The target was a glutaredoxin-related protein from an unclassified Caudoviricetes phage, possibly just one domain of the full protein. The site was a helical stretch and the loops around it, and the binder was a nanobody.

Target sequence: MFKIYGRNGCSSCVQAKALLESKGIPLEYLSIGKDYDLQKFMSFNPSHKTFPLITRVVEGVEKYVGGLTELKEILK

Starting nanobody: QVQLVESGGGLVQAGGSLRLSCAASGSISIDNIIGWYRQAPGKQRELVAAIVGDGLTYYADSVKGRFTLSRDNAKNTVYLQMNSLKPEDTAVYYCNVELDREYWGQGTQVTVSS

Every structure and binding effect described here was a model prediction, and none should be taken as an experimental result. Numbering is sequential along each chain, with no antibody scheme applied. All mutations were in the binder, and each variant was compared with the parent sequence, meaning the best design up to that point.

The first variant was p.Val52Tyr in CDR2, where the valine had rested against target Leu38. The modelled interaction got much stronger, and this became the parent sequence. Tyr52 kept the Leu38 contact and also reached target Arg7, Ile32 and Phe51. Its ring probably covered a largely hydrophobic surface that valine was too short to span, which outweighed the loss of the salt bridge between binder Asp31 and target Arg7.

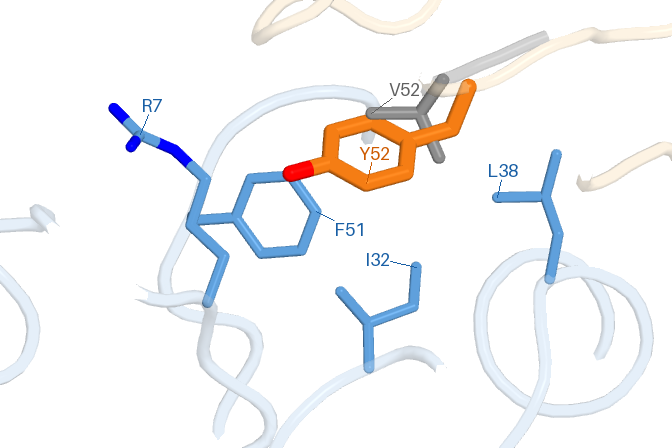
Close-up of p.Val52Tyr with target Arg7, Ile32, Leu38 and Phe51, showing the old side chain in gray, the new one in orange and target residues in blue. Here and below, any dashes link polar atoms that lie close in one sampled model; only those that persist from model to model count as bonds in the text.

Next, p.Tyr58Asn changed a CDR2 tyrosine that lay against Leu38, Gln39 and Met42 on the target helix. This was predicted to be deleterious. Asn58 touched the same residues and the Asp31 salt bridge returned, but binder Tyr37 no longer packed against target Lys49. A polar amide may have been a poor partner for the greasy leucine and methionine.

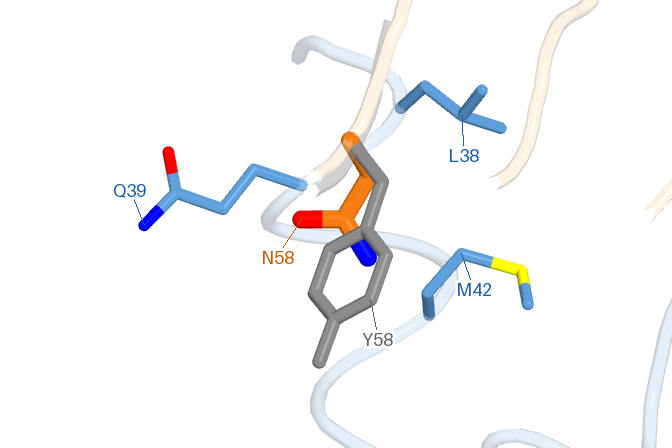
p.Tyr58Asn beside target Leu38, Gln39 and Met42.

The mutations p.Gly35Arg and p.Asn96Gly came together. Gly35 in CDR1 had only grazed target Lys49, while Asn96 in CDR3 lay against that lysine and hydrogen-bonded to it. The variant was a far poorer predicted binder, and it could not be placed reliably on the target. Putting a bulky cation near the lysine and removing a hydrogen-bond partner could each have done harm.

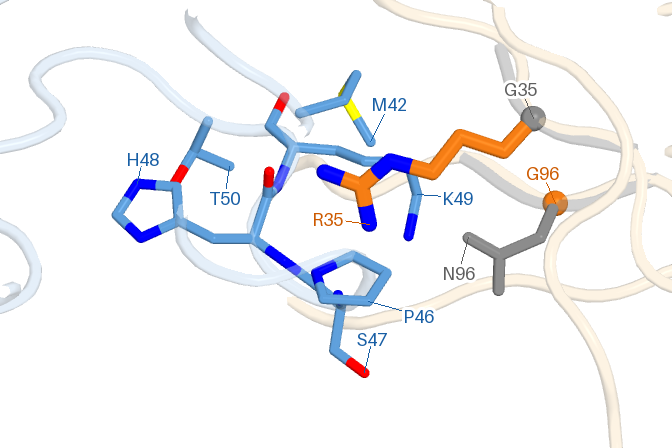
p.Gly35Arg and p.Asn96Gly overlaid on the parent pose, with target Met42 and the Pro46 to Thr50 loop.

Another pair was p.Asp31Gly with p.Glu98Arg. In CDR1, Asp31 had touched target Arg7. In CDR3, Glu98 had contacted target Lys49 and Thr50 and hydrogen-bonded to the Lys49 backbone. Together the mutations were predicted to impair binding severely, and no dependable binding mode emerged. Losing acids and adding a base probably suited this positively charged region badly, though the two effects could not be separated.

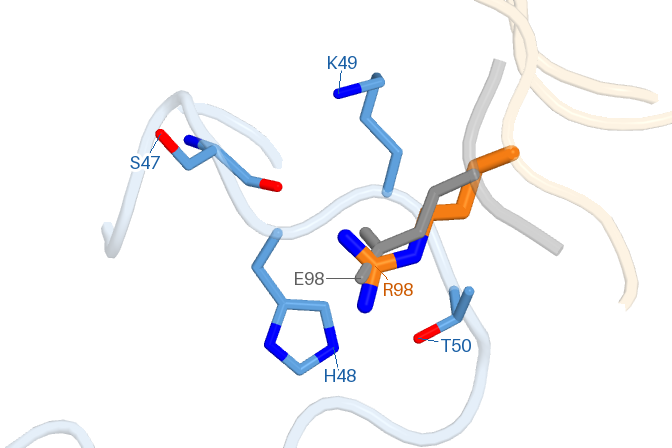
p.Glu98Arg overlaid on the parent pose, near target Ser47, His48, Lys49 and Thr50.

With p.Tyr58His, the tyrosine on target Leu38, Gln39 and Met42 became a smaller ring. The modelled interaction got weaker. His58 kept those neighbours and Asp31 regained its salt bridge, but the one between binder Glu102 and target Lys49 disappeared. As with asparagine, the more polar side chain may have matched the helix surface less well.

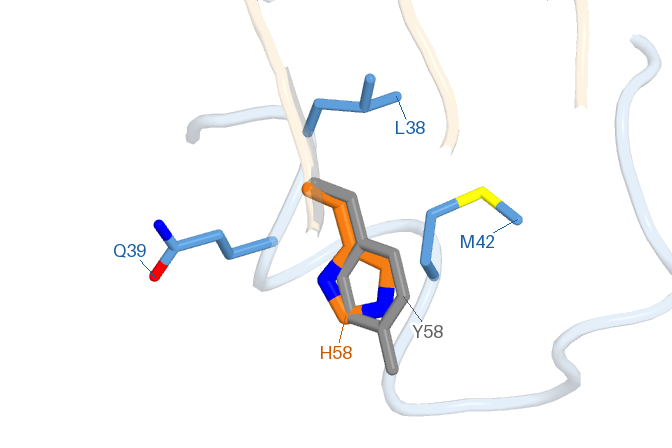
p.Tyr58His against target Leu38, Gln39 and Met42.

The mutation p.Glu98Asp shortened the acid that had contacted target Thr50 and bonded to the Lys49 backbone. It was predicted to be strongly deleterious. Asp98 made no lasting contact with the target, and the Glu102 salt bridge to Lys49 was lost too. Since the charge was unchanged, the likely problem was reach: one methylene fewer left the carboxylate short of the loop.

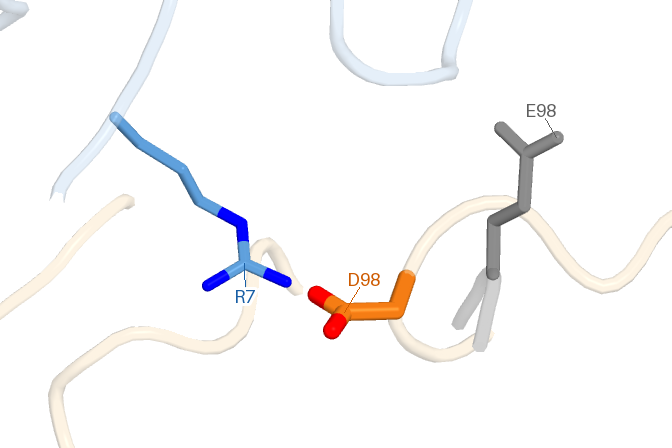
p.Glu98Asp with target Arg7, the parent binder overlaid on the variant's pose.

Then p.Ile33Leu was combined with p.Tyr58Asn. Ile33 in CDR1 had nestled among target Leu38, Phe41, Lys49 and Phe51, with Tyr58 on the target helix. Predicted binding fell sharply, and the model settled on no trustworthy complex. Asn58 alone had done less damage, so leucine probably added to it, perhaps because its different branching fitted the hydrophobic cluster poorly.

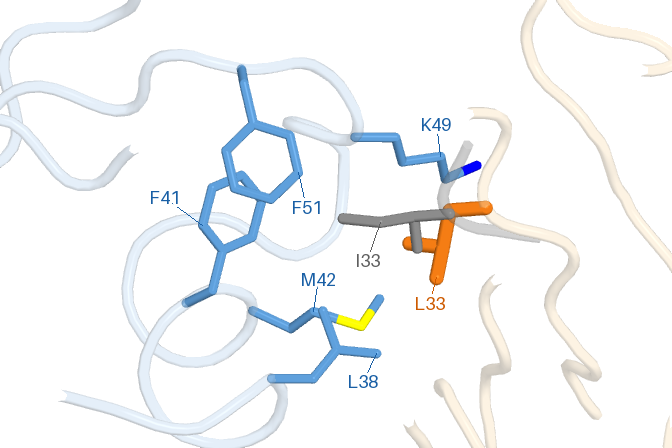
p.Ile33Leu among target Leu38, Phe41, Met42, Lys49 and Phe51.

The same positions became acidic in p.Ile33Glu and p.Tyr58Asp, replacing the isoleucine by target Phe41 and Phe51 and the tyrosine by target Leu38 and Met42. The result was a much poorer predicted binder whose placement was uncertain. Burying a carboxylate against nonpolar residues is costly, and that could have applied at either position.

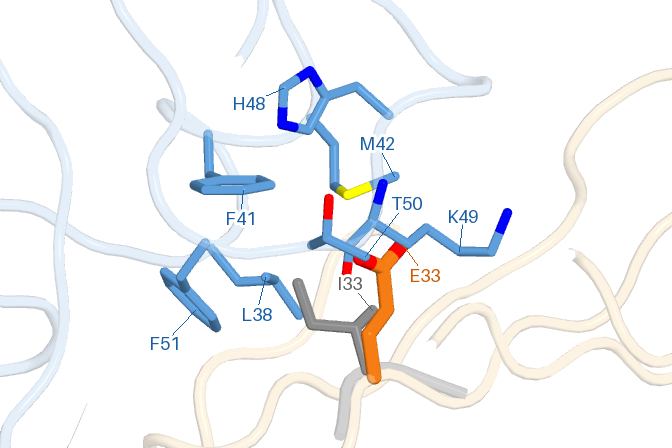
p.Ile33Glu overlaid on the parent pose, with target Leu38, Phe41, Met42, Lys49 and Phe51.

On its own, p.Tyr58Asp altered just the residue facing target Leu38, Gln39 and Met42. It was predicted to impair binding heavily, again without a reliable pose. A full charge here appeared worse than a neutral polar group, presumably because it was harder to strip of water. Asp58 could therefore have accounted for the previous result without Glu33.

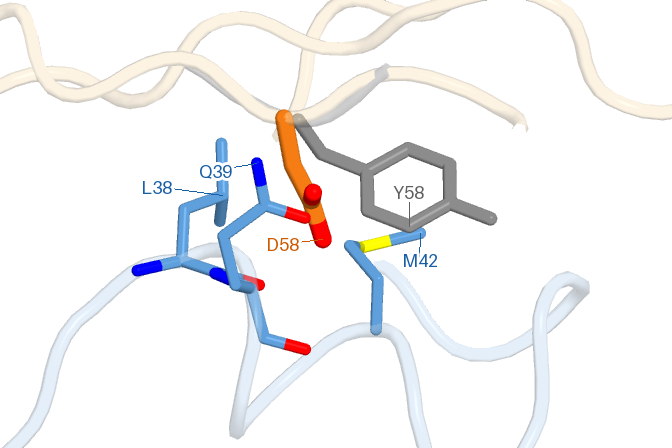
p.Tyr58Asp overlaid on the parent pose, beside target Leu38, Gln39 and Met42.

In p.Ile33Tyr, an aromatic ring replaced the isoleucine that contacted target Leu38, Phe41, Lys49 and Phe51. The modelled interaction got far weaker, and no convincing docked arrangement remained. Isoleucine seemed to fill this space already, leaving too little room for tyrosine.

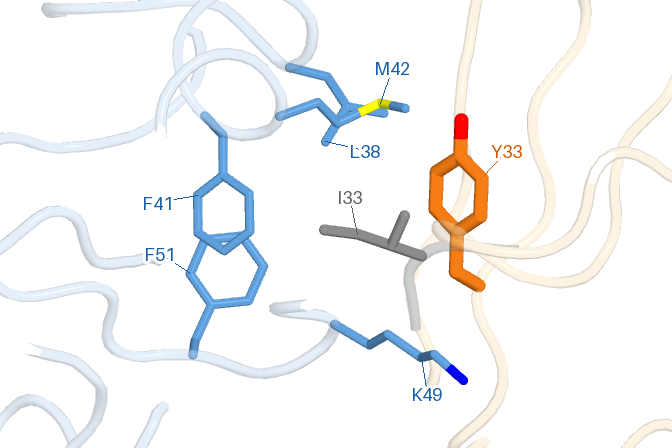
p.Ile33Tyr with target Leu38, Phe41, Met42, Lys49 and Phe51.

Tyrosine was also tried in CDR3, where p.Glu98Tyr replaced the glutamate lying along target Lys49 and Thr50. The prediction was strongly deleterious. Tyr98 still touched Thr50 and the Asp31 salt bridge reappeared, but this position lost its packing and backbone hydrogen bond with Lys49. Taken with the aspartate result, this suggested that both glutamate's length and its carboxylate mattered.

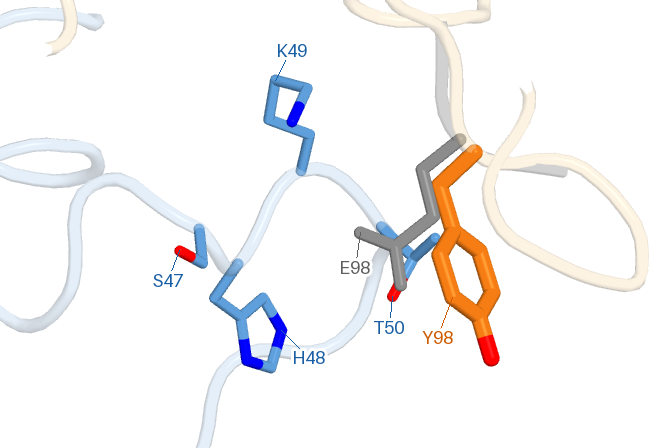
p.Glu98Tyr next to target Ser47, His48, Lys49 and Thr50.

The reversion p.Tyr52Val was paired with p.Glu98Lys. Tyr52 had spanned target Arg7, Ile32, Leu38 and Phe51, and Glu98 had held the Lys49 backbone. This was a far poorer predicted binder, with no well-defined complex. Valine was already known to be the less favorable residue at 52, and a lysine facing target Lys49 probably compounded the loss.

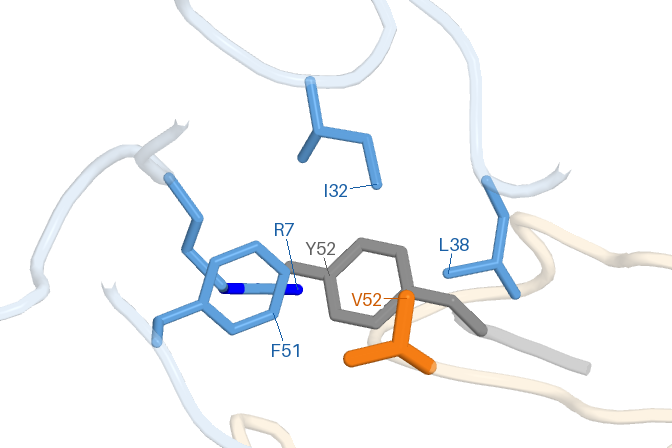
p.Tyr52Val with target Arg7, Ile32, Leu38 and Phe51.

Two CDR2 mutations followed, p.Thr57Phe and p.Tyr59Phe. Thr57 had only brushed target Leu38 and Gln39, and Tyr59 had been in marginal contact with Gln39. The pair was predicted to be beneficial and became the parent sequence. Phe57 remained peripheral, while Phe59 formed a hydrogen bond to Gln39 through its own backbone. The strand may have settled better against the helix, but neither mutation could be credited alone.

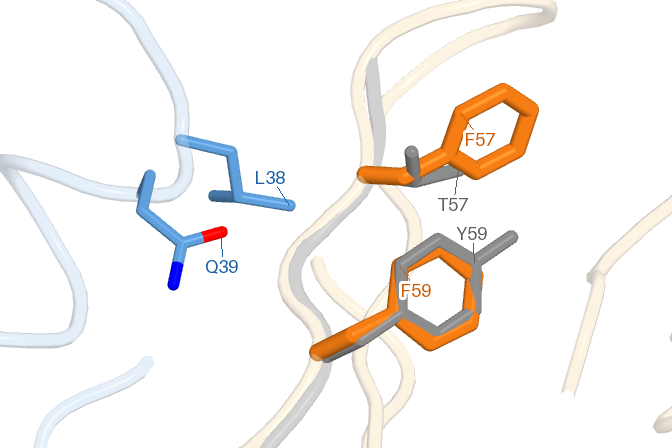
p.Thr57Phe and p.Tyr59Phe near target Leu38 and Gln39.

Next came p.Phe57Ile, at the residue that now skimmed target Leu38 and Gln39. The modelled interaction got weaker. Ile57 made the same faint contacts, so these did not explain the difference, although the comparison did favor phenylalanine over isoleucine here.

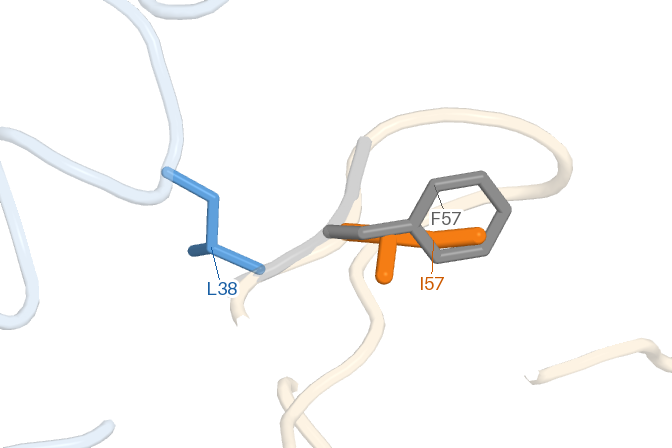
p.Phe57Ile near target Leu38.

The combination of p.Tyr58Asp and p.Phe59Ser changed both the tyrosine on target Leu38, Gln39 and Met42 and the residue whose backbone bonded to Gln39. It was predicted to impair binding greatly, and the nanobody's position became uncertain. Asp58 alone had behaved this way in the earlier parent, so little could be learned about Ser59.

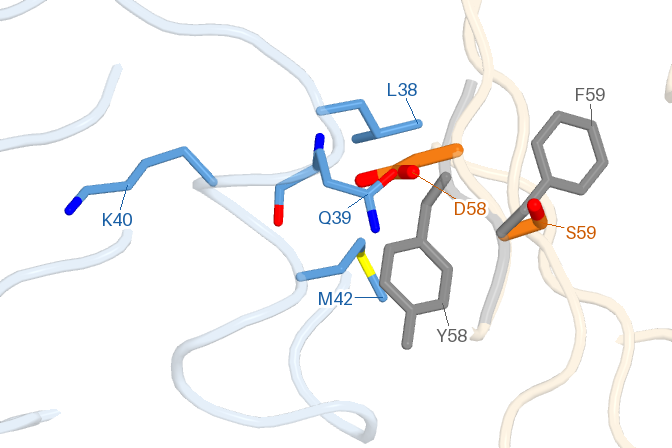
p.Tyr58Asp and p.Phe59Ser overlaid on the parent pose, with target Leu38, Gln39, Lys40 and Met42.

Two large aromatics entered with p.Ile51Phe and p.Asn96Trp. Binder Ile51 had scarcely reached target Leu38, whereas Asn96 hydrogen-bonded to target Lys49. The modelled interaction got much weaker, and the nanobody shifted on the target. The new phenylalanine made no persistent contact, and Trp96 leaned on Lys49 without the hydrogen bond.

Binder Asp31 moved from target Arg7 to Asn8, and Glu98 gained a salt bridge to Arg7 and a hydrogen bond to the backbone of target Phe51. Meanwhile, Lys49 lost its packing with binder Ile33 and its hydrogen bond with binder Tyr37. Tryptophan may have crowded the lysine, although it was not tested separately.

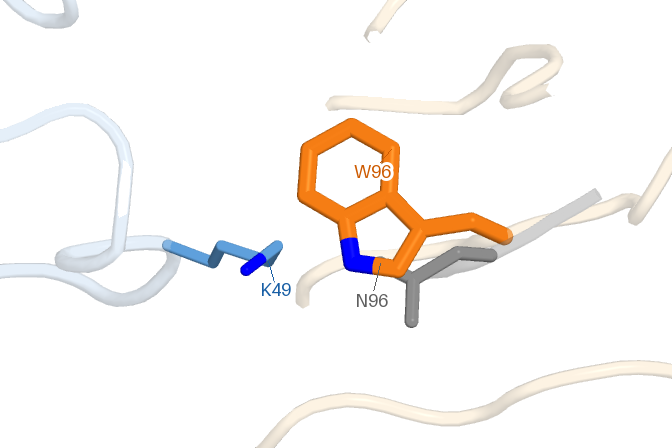
p.Asn96Trp with target Lys49, the parent binder overlaid on the variant's pose.

In the variant carrying p.Gly35Ile and p.Phe57Thr, both original residues had made only glancing contacts, Gly35 with target Lys49 and Phe57 with target Leu38 and Gln39. It was predicted to be strongly deleterious. Ile35 pressed against Lys49, and Thr57 stayed at the margin. Binder Tyr37 lost its hydrogen bond to the backbone of target Pro46, binder Leu47 came off target Met42, and the Phe59 backbone bond to Gln39 broke. Added bulk at 35 may have wedged the surfaces apart, but losing Phe57 could also have contributed.

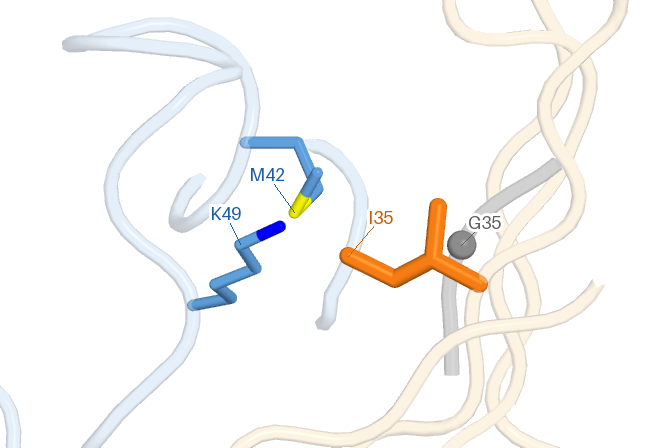
p.Gly35Ile beside target Met42 and Lys49.

The mutations p.Gly55Asn and p.Tyr58Ala were made together in CDR2. Gly55 had had no consistent contact with the target, and Tyr58 had covered target Leu38, Gln39 and Met42. The pair was predicted to improve binding and became the parent sequence. Asn55 stayed clear of the target, while Ala58 still contacted the same helix residues. A methyl group may have allowed close packing without the polarity of asparagine, histidine or aspartate. Asn55 might also have affected the loop's shape, so the gain could not be assigned to alanine alone.

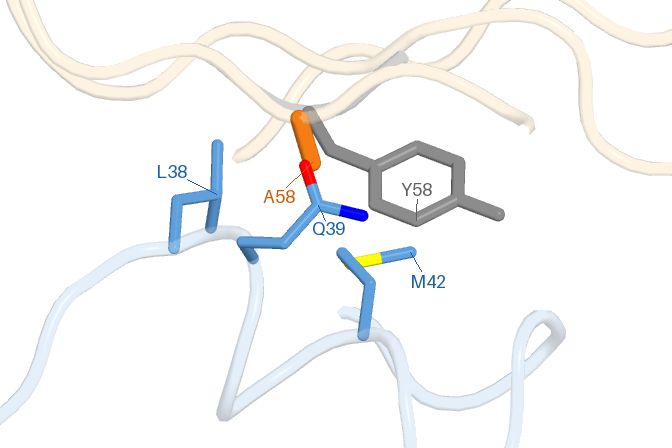
p.Tyr58Ala against target Leu38, Gln39 and Met42.

That design was the best overall, a far better predicted binder than the starting nanobody, with a confidently modelled interface. It carried p.Val52Tyr, p.Gly55Asn, p.Thr57Phe, p.Tyr58Ala and p.Tyr59Phe, all in CDR2.

Final sequence: QVQLVESGGGLVQAGGSLRLSCAASGSISIDNIIGWYRQAPGKQRELVAAIYGDNLFAFADSVKGRFTLSRDNAKNTVYLQMNSLKPEDTAVYYCNVELDREYWGQGTQVTVSS

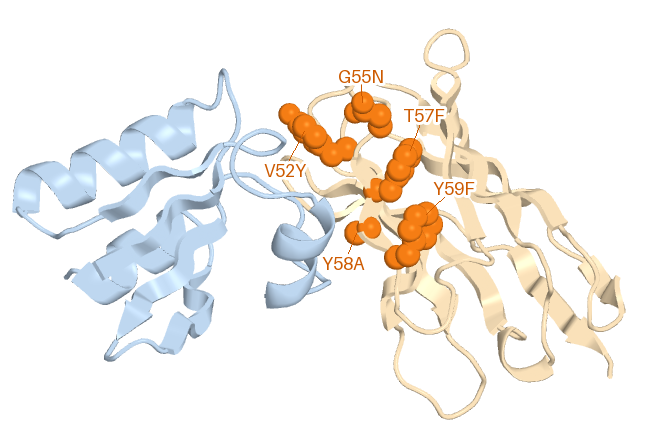
The whole final complex, with the target in pale blue, the binder in pale orange and the side chains that differ from the start as orange spheres.

Overall, the predictions favored well-fitted hydrophobic cover for target Ile32, Leu38, Phe41 and Phe51. That meant tyrosine at binder position 52, which gave the one large gain, and isoleucine at 33, where tyrosine was poorly tolerated. Against target Leu38, Gln39 and Met42, binder position 58 accepted tyrosine or, alongside Asn55, alanine, whereas asparagine, histidine and especially aspartate were disfavored. The best designs flanked it with phenylalanines at 57 and 59, the latter bonding to Gln39 through its backbone.

Around target Lys49, the predictions favored keeping the polar network of binder Tyr37, Asn96, Glu98 and Glu102. Glutamate at 98 had the clearest support, since even aspartate could not stand in for it. Positive charge near that lysine, bulk at binder position 35 and replacement of Asn96 all looked worth avoiding, with the caveat that each was tested only alongside another mutation.